# Design review of a nanobody against CheD

The binder covered a patch of CheD, a chemoreceptor glutamine deamidase from Bacillaceae, where N-terminal strands lay beside a polar loop and a leucine-rich helix. All structures and binding effects described here were computed, and none was measured.

Target sequence: MKTLIVGISDLAVGKDETVLQTNGLGSCIGIILYDKTTKIGGLLHILLPQCTKENEENKAKYADTGIPLLLDTMNLLGANKSRLKAAIYGGADMFQNLSRSSLLSIGSRNIAITKKILNENNIPIINSNVGGHKGRTIIFDCNTGKVNIKTLGESVTNFTF

Starting nanobody: QVQLQESGGGLVQAGGSLRLSCAKSGRLSFIRTMGWFRQAPGKEREFVAAINLSSGITNYADSVKGRFTILRDKGMNTAYLQMNSLEPEDTAVYYCAASPSRSIGPEGFVFWGQGTQVTVSS

Backbone model:
């Protein structure tokens, strides 16, 4: 069994006895895509909702460029798009005391665009733990389909694909 | 499909040098890190080196530090392994590997070449 740590604005894919983990999800979103039949999983840690640069070098930084990148990568490893299901986590508002900020926080915008893009790709979101004000760590086991969700100051919860 | 093709292997005398090349073909835009591994007969495959194709940041196994250099070309289609001061213990099949992650650690490589033999004679 090996564990791949996915940092901010990065992604990893794994199969079978691979664990995918990302730490420190504040306003960022952790996006898991899983093909249960092949046991191929992907984990994307986006930072911002939309890319505004034409020649952005790091496509994993944004939801609108990162989700297609993760889909393409998983497809080339043998996952089938029609079997993919999603779980999403994060999108917290870490600066709650800014009562008159813009209409939507970065966390809220990340949540909205992530859901929109997954829906446009016909990928059902079958678990989510988004919003709030606390950071999260996500640990995903490709072999079992189990996600462990650690929210700062709370007991660990879990979900299985 | 992504395909990795190694070349440059062969027979070399101890103290000599070789340069291995790995060309990638097919859909390339999702590959972010390339690396080299090696496997001697009867041993487990071991990590040698990795490079992030965009940043140029590298990682090396302790056993090859100072002797081996991983390089990338300008077009990001080819990675190289420059092997200097070769020893008989460097004899192995060398495999090119690729990853969609920016990480340069030894984990997470999912695409593999067929391997090229390097033999270092005393």
């Amino acid at each position: 069994m090996k564990t791949l740590i996915v940092g901010i604005s990065d992604l990893a894919v794994g199969k079978d006895e691979t664990v995918l983990q990302t730490n420190g999800l504040g306003s960022c979103i952790g996006i898991i895509l899983y093909d249960k039949t092949t046991k191929i999983g992907g984990l994307l840690h986006i930072l911002l909702p939309q890319c505004t640069k034409e020649n952005e070098e790091n496509k994993a930084k944004y939801a609108d460029t990162g989700i297609p990148l993760l889909l393409d990568t998983m497809n080339l490893l043998g996952a089938n798009k029609s079997r993919l299901k999603a779980a999403i986590y994060g999108g917290a508002d870490m600066f709650q005391n800014l009562s008159r900020s813009s209409l939507l926080s970065i966390g809220s915008r990340n949540i909205a665009i992530t859901k929109k893009i997954l829906n446009e790709n016909n990928i059902p979101i079958i678990n989510s733990n988004v919003g709030g004000h606390k950071g999260r760590t996500i640990i995903f086991d490709c072999n079992t389909g189990k996600v462990n969700i650690k929210t700062l100051g709370e007991s660990v919860t879990n979900f299985t694909f | 499909q992504v395909q990795l093709q190694e070349s440059g292997g062969g027979l070399v005398q101890a103290g000599g040098s070789l340069r291995l090349s790995c060309a990638k073909s097919g859909r390339l835009s999702f590959i972010r890190t390339m690396g080299w591994f090696r496997q001697a007969p009867g041993k487990e495959r071991e990590f040698v080196a990795a490079i992030n194709l965009s940043s140029g940041i590298t990682n090396y196994a302790d056993s090859v530090k100072g002797r081996f250099t991983i390089l990338r070309d300008k077009g990001m289609n080819t990675a190289y392994l420059q092997m200097n001061s070769l020893e008989p213990e460097d004899t192995a099949v060398y495999y090119c590997a690729a990853s969609p992650s920016r990480s340069i650690g030894p984990e997470g490589f999912v695409f593999w070449g067929q391997g090229t033999q390097v033999t270092v004679s005393s």

Numbering is sequential along each chain, not by an antibody scheme. Each candidate was made from and compared with the working design, the best up to that point.

## The loops against the acidic residues and helix

The first candidate changed arginine 27 to threonine, arginine 32 to phenylalanine, serine 54 to aspartate and arginine 102 to proline. Predicted binding deteriorated sharply, and no reliable pose emerged. In CDR1, Arg27 and Arg32 had formed salt bridges with target Asp72 and Asp10; CDR2's Ser54 had hydrogen-bonded to target Glu57, and CDR3's Arg102 to target Ile8, Ser9 and Asp10. A more negative binder plausibly suited this acidic surface poorly.

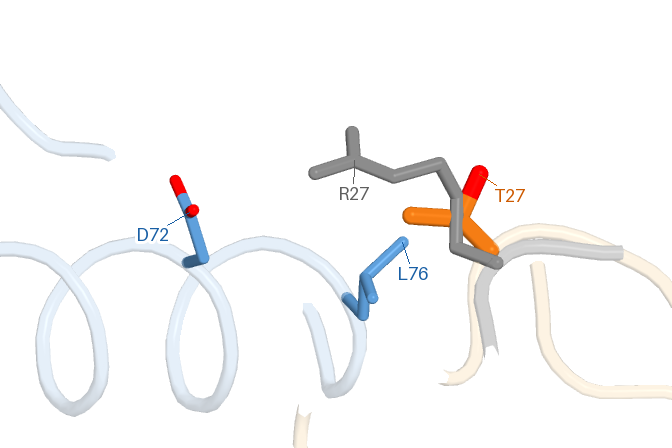
Arginine 27 to threonine, overlaid on the earlier pose, with the old side chain gray, the new orange and target Asp72 and Leu76 blue. The close-ups each come from a single predicted structure, whose polar contacts are dashed; the text goes by what most predictions agree on, which may be fewer bonds.

The candidate with phenylalanine 30 to leucine and arginine 32 to glutamine was predicted to bind better. Leu30 kept the contact with target Leu76 but not Thr73, while Gln32 gave up target Asp10 and Asn58 and only grazed Glu57. New bonds from binder Ser101 to the target's Leu11 backbone and from binder Glu107 to target Lys2 may have compensated. Both replacements were kept.

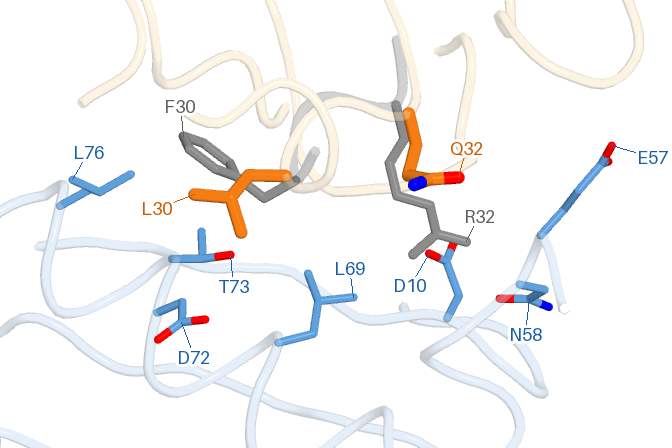
Phenylalanine 30 to leucine and arginine 32 to glutamine, with target Asp10, Glu57, Asn58, Thr73 and Leu76.

Changing glutamate 107 to isoleucine, valine 110 to threonine and phenylalanine 111 to glutamate in CDR3 made for a much looser predicted binder, with no dependable pose. Isoleucine could not keep the salt bridge to target Lys2. The other replacements put polar groups where hydrophobic ones had covered target Leu77, probably a further cost.

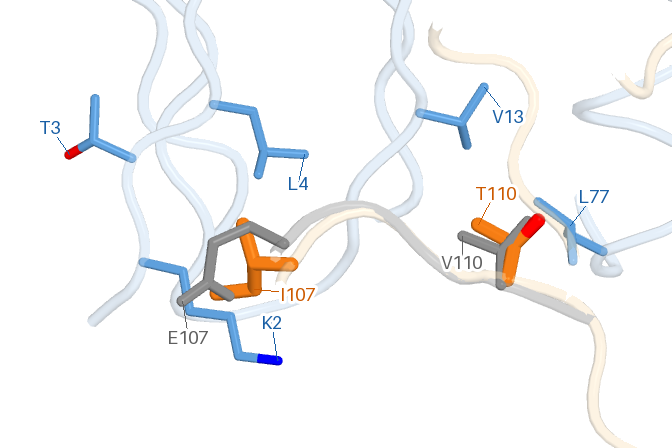
Glutamate 107 to isoleucine and valine 110 to threonine, overlaid on the earlier pose, with target Lys2, Leu4 and Leu77.

After serine 29 to aspartate, serine 99 to glycine and isoleucine 104 to valine, predicted binding improved. Asp29 still brushed target Leu69 and now approached Lys59, suggesting a favorable charge pairing. Neither CDR3 position had a lasting contact before or after, and binder Glu107 lost its salt bridge, so the contacts explained little. All three were carried forward.

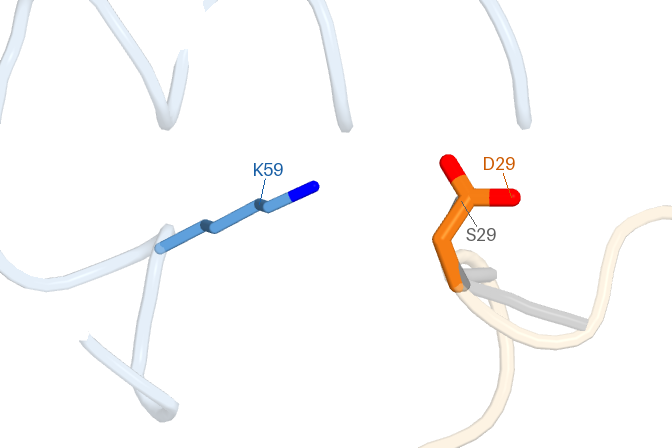
Serine 29 to aspartate, with target Lys59.

The candidate with serine 54 to proline, proline 100 to tyrosine and arginine 102 to glycine was expected to bind far worse. Pro54 lost the hydrogen bond to target Glu57, and Gly102 those to target Ile8 and Ser9. Pro100 had sat between target Leu11 and Thr73, whereas the bulkier tyrosine lay along Thr73, Leu76 and Leu77. The binder moved, breaking its Arg27 salt bridge.

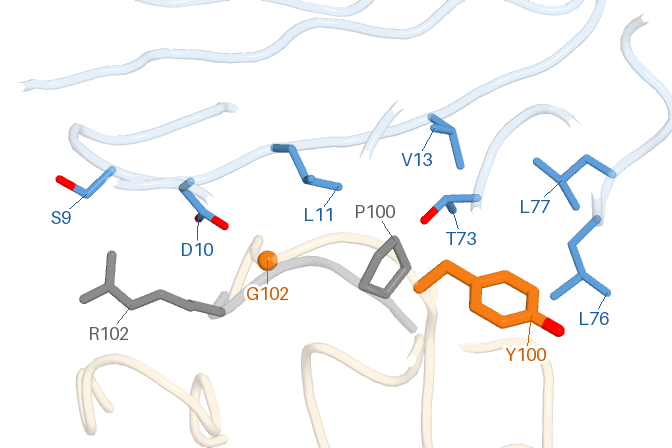
Proline 100 to tyrosine and arginine 102 to glycine, with target Asp10, Leu11, Thr73 and Leu77.

Leucine 30 to serine, glutamine 32 to tyrosine, serine 103 to asparagine and phenylalanine 111 to tyrosine gave a far looser modelled binder that could not be placed reliably. Leu30 had rested on target Asp72 and Leu76, and Phe111 on target Leu77, while the other two had touched only lightly. Added polarity against the helix may have hurt.

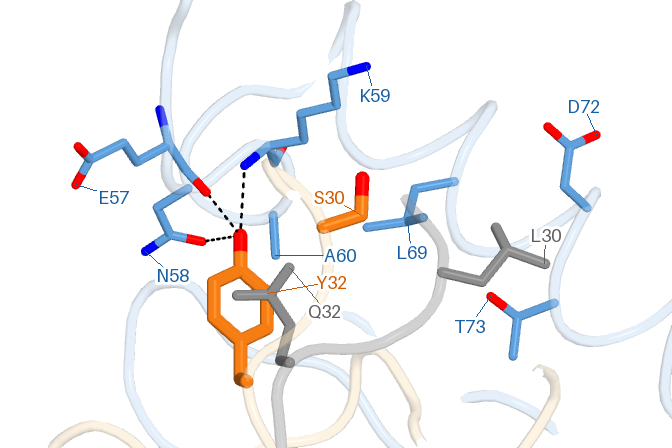
Glutamine 32 to tyrosine and leucine 30 to serine, with target Glu57, Asn58, Leu69 and Asp72.

## The rim and the target's N-terminal strand

Predicted binding after leucine 28 to isoleucine and asparagine 52 to serine remained comparable. Neither position engaged the target consistently, though binder Ser54 lost its hydrogen bond to target Glu57. The working design stood.

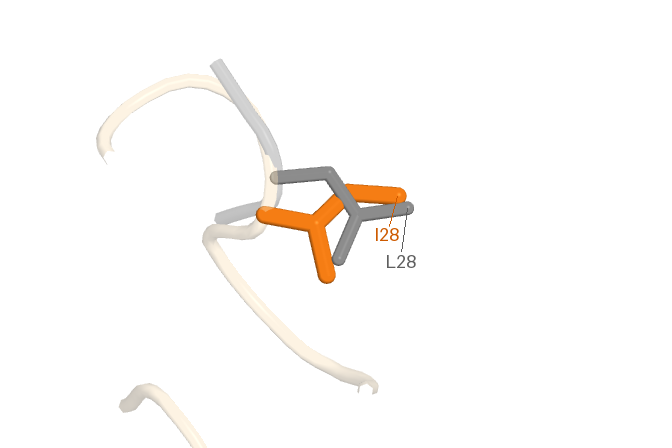
Leucine 28 to isoleucine, with no target residue close enough to draw.

The candidate with isoleucine 57 to lysine and proline 106 to glycine was computed to bind about equally well and was not adopted. Both positions lacked persistent contacts, old or new. Extra packing of binder Leu30 on target Leu69 and binder Ser54 on target Glu57 brought no evident benefit.

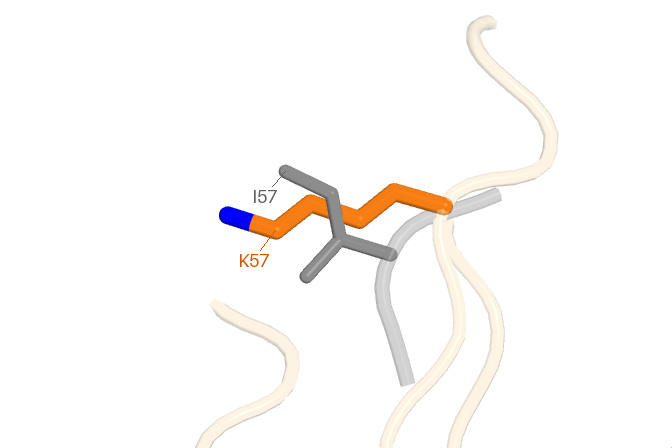
Isoleucine 57 to lysine, with no target residue within drawing range.

Proline 100 to aspartate, serine 103 to arginine and glutamate 107 to phenylalanine greatly loosened predicted binding and left the pose uncertain. Ser103 had skimmed target Asp10, and Glu107 had lain on target Lys2 and Leu4. Burying a charge in proline's place against target Leu11 and Thr73 was one plausible penalty.

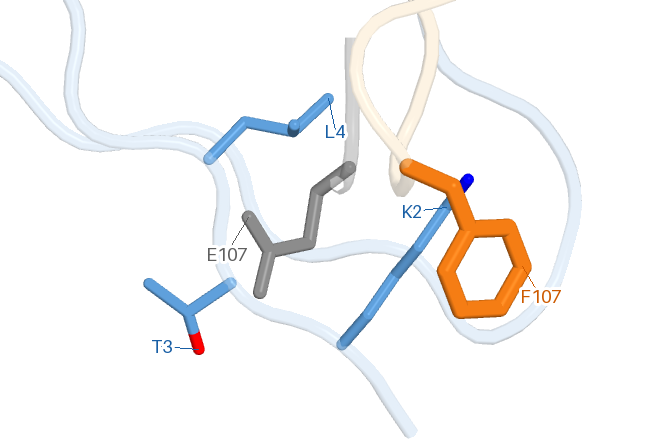
Glutamate 107 to phenylalanine, overlaid on the earlier pose, with target Lys2, Thr3 and Leu4.

With leucine 28 to isoleucine, threonine 33 to glycine, glycine 105 to arginine and proline 106 to glycine, modelled binding improved. Of these previously unengaged positions, only the long Arg105 reached the target, hydrogen-bonding to its Ile5 backbone. Binder Asp29 and Gln32 also gained hydrogen bonds to target Lys59, so the benefit may have been shared. All four entered the working design.

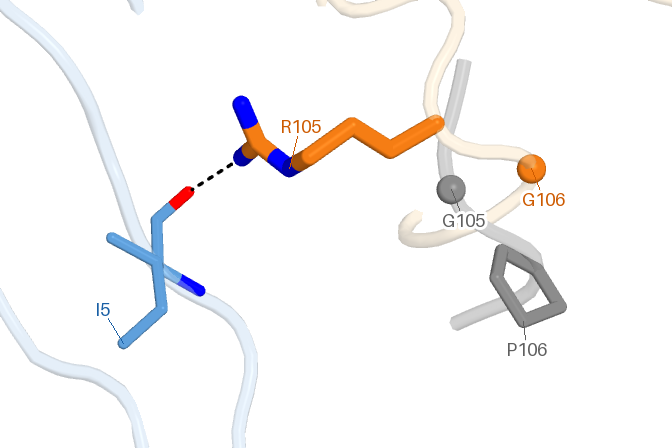
Glycine 105 to arginine and proline 106 to glycine, with target Ile5.

The candidate with asparagine 52 to serine and phenylalanine 109 to tyrosine was predicted to bind better, and both were retained. Neither position held a stable contact, suggesting an indirect effect. Binder Gln32 gained a hydrogen bond to target Asn58, while binder Arg102 left that residue and bonded to the target's Ile8 backbone.

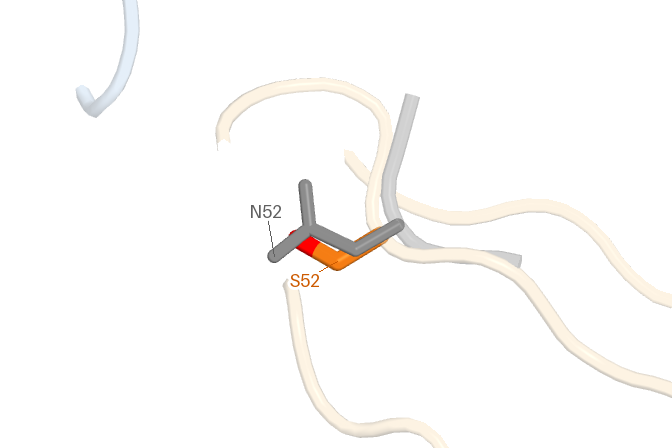
Asparagine 52 to serine, with no target residue near enough to show.

## The center, from target Asp10 to the helix

Glutamine 32 to asparagine and glycine 108 to methionine made a much looser binder in the prediction. Gln32 had linked target Asn58, Lys59 and Leu69; the shorter asparagine bonded to target Asp10 and Leu11 instead. Gly108 had grazed target Leu4, whereas methionine met target Gly14, Lys15 and Leu77. Either lost reach or added bulk could have caused the accompanying shift in pose.

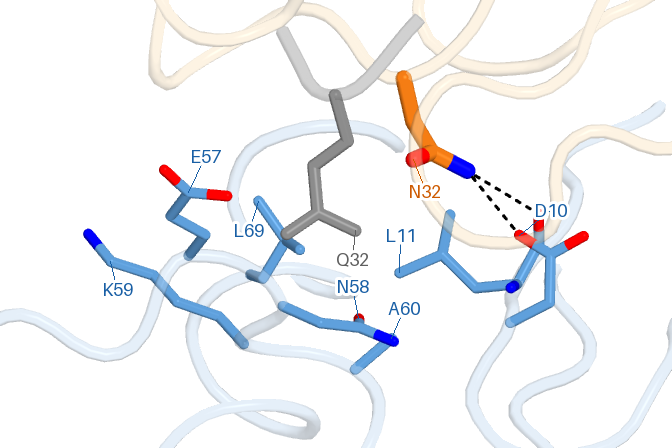
Glutamine 32 to asparagine, with target Asp10, Leu11, Asn58, Lys59 and Leu69.

After leucine 30 to alanine and arginine 102 to lysine, computed binding deteriorated greatly. Alanine scarcely reached the helix where leucine had covered target Leu69, Asp72 and Leu76. Lysine kept the charge but lost the hydrogen bonds to the target's Ile8 and Ser9 backbone, probably for want of arginine's branched guanidinium group.

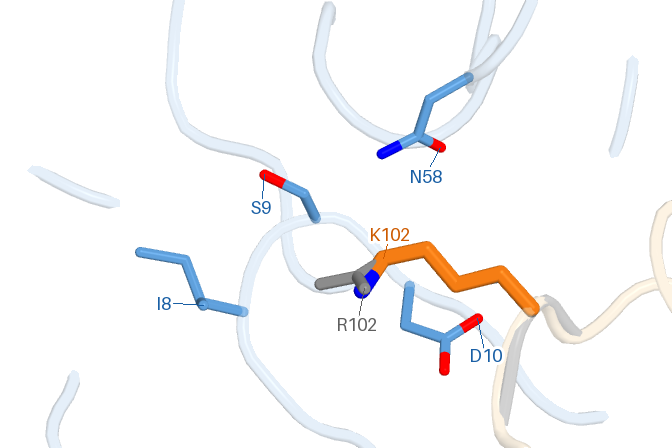
Arginine 102 to lysine, with target Ile8, Ser9, Asp10 and Asn58.

The candidate with aspartate 29 to serine, leucine 30 to alanine, glutamine 32 to arginine and proline 100 to valine was expected to bind worse. The hydrogen bonds to target Lys59 disappeared, and Ala30 met only target Thr73. Arg32 restored the salt bridge to target Asp10 and Val100 stayed against target Leu11 and Thr73, perhaps limiting the loss.

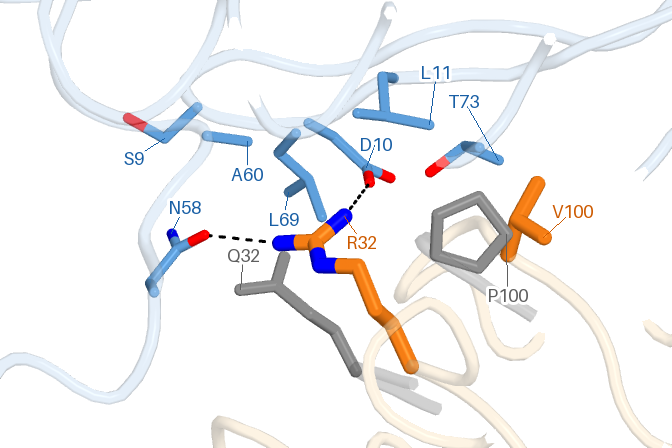
Glutamine 32 to arginine and proline 100 to valine, with target Asp10, Leu11, Asn58 and Thr73.

Arginine 27 to histidine, serine 54 to phenylalanine and serine 103 to threonine produced a far looser predicted binder. His27 still touched target Leu76 but lost the salt bridge to Asp72. Positions 54 and 103 kept their partners, making that bridge the likeliest cause, although binder Gln32 also lost its bond to target Asn58.

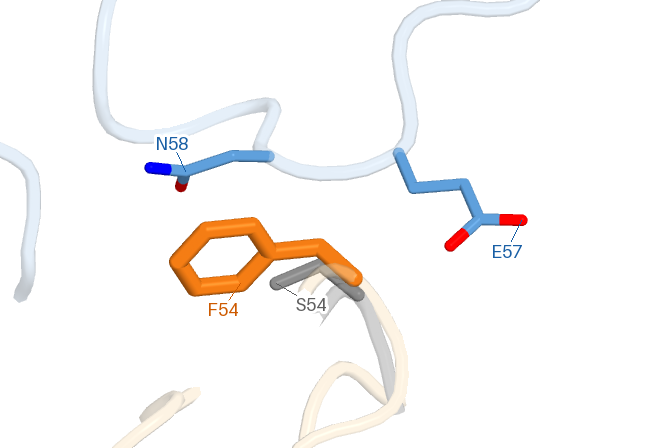
Serine 54 to phenylalanine, with target Glu57 and Asn58.

Following arginine 27 to glycine, aspartate 29 to threonine, arginine 102 to serine and phenylalanine 111 to leucine, predicted binding deteriorated steeply. Gly27 let go of the helix, Thr29 lost the backbone bond to target Lys59, and Ser102 merely brushed target Asp10. Leu111 settled against target Leu76, apparently too little to compensate.

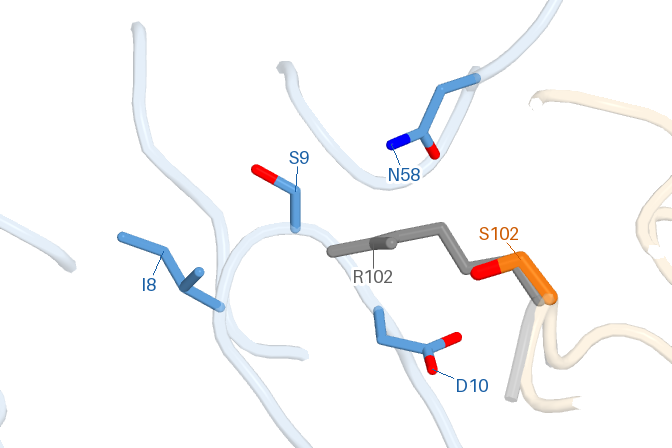
Arginine 102 to serine, with target Ile8, Ser9, Asp10 and Asn58.

## The whole interface

The best design overall was the working design completed by asparagine 52 to serine and phenylalanine 109 to tyrosine. It was predicted to bind far better than the starting nanobody, with a confidently modelled interface.

Final nanobody: QVQLQESGGGLVQAGGSLRLSCAKSGRIDLIQGMGWFRQAPGKEREFVAAISLSSGITNYADSVKGRFTILRDKGMNTAYLQMNSLEPEDTAVYYCAAGPSRSVRGEGYVFWGQGTQVTVSS

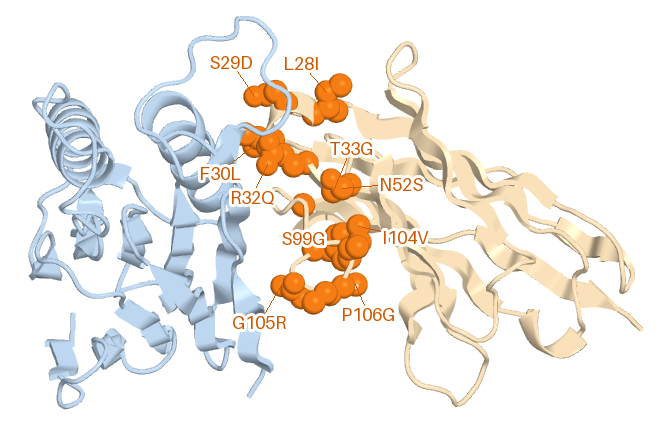
The final complex, with the target pale blue, the binder pale orange and side chains that differ from the start as orange spheres.

Because replacements always came in groups, individual preferences remained inferences. Against the target's helix, the predictions favored binder Arg27 to pair with Asp72, a leucine at 30 to cover Leu69 and Leu76, and hydrophobic residues at 110 and 111 near Leu77. A compact, nonpolar Pro100 fitted between that helix and target Leu11.

They also favored long hydrogen-bond donors reaching the target's backbone: binder Arg102 to Ile8 and Ser9, Arg105 to Ile5, and Gln32 to Lys59. Binder Ser101 held target Asp10, while binder Asp29 and Ser54 lined the polar stretch from target Glu57 to Lys59. The predictions disfavored every combination that removed Arg27 or Arg102, shrank Leu30, put bulk or charge at binder position 100, or added polarity over target Leu77.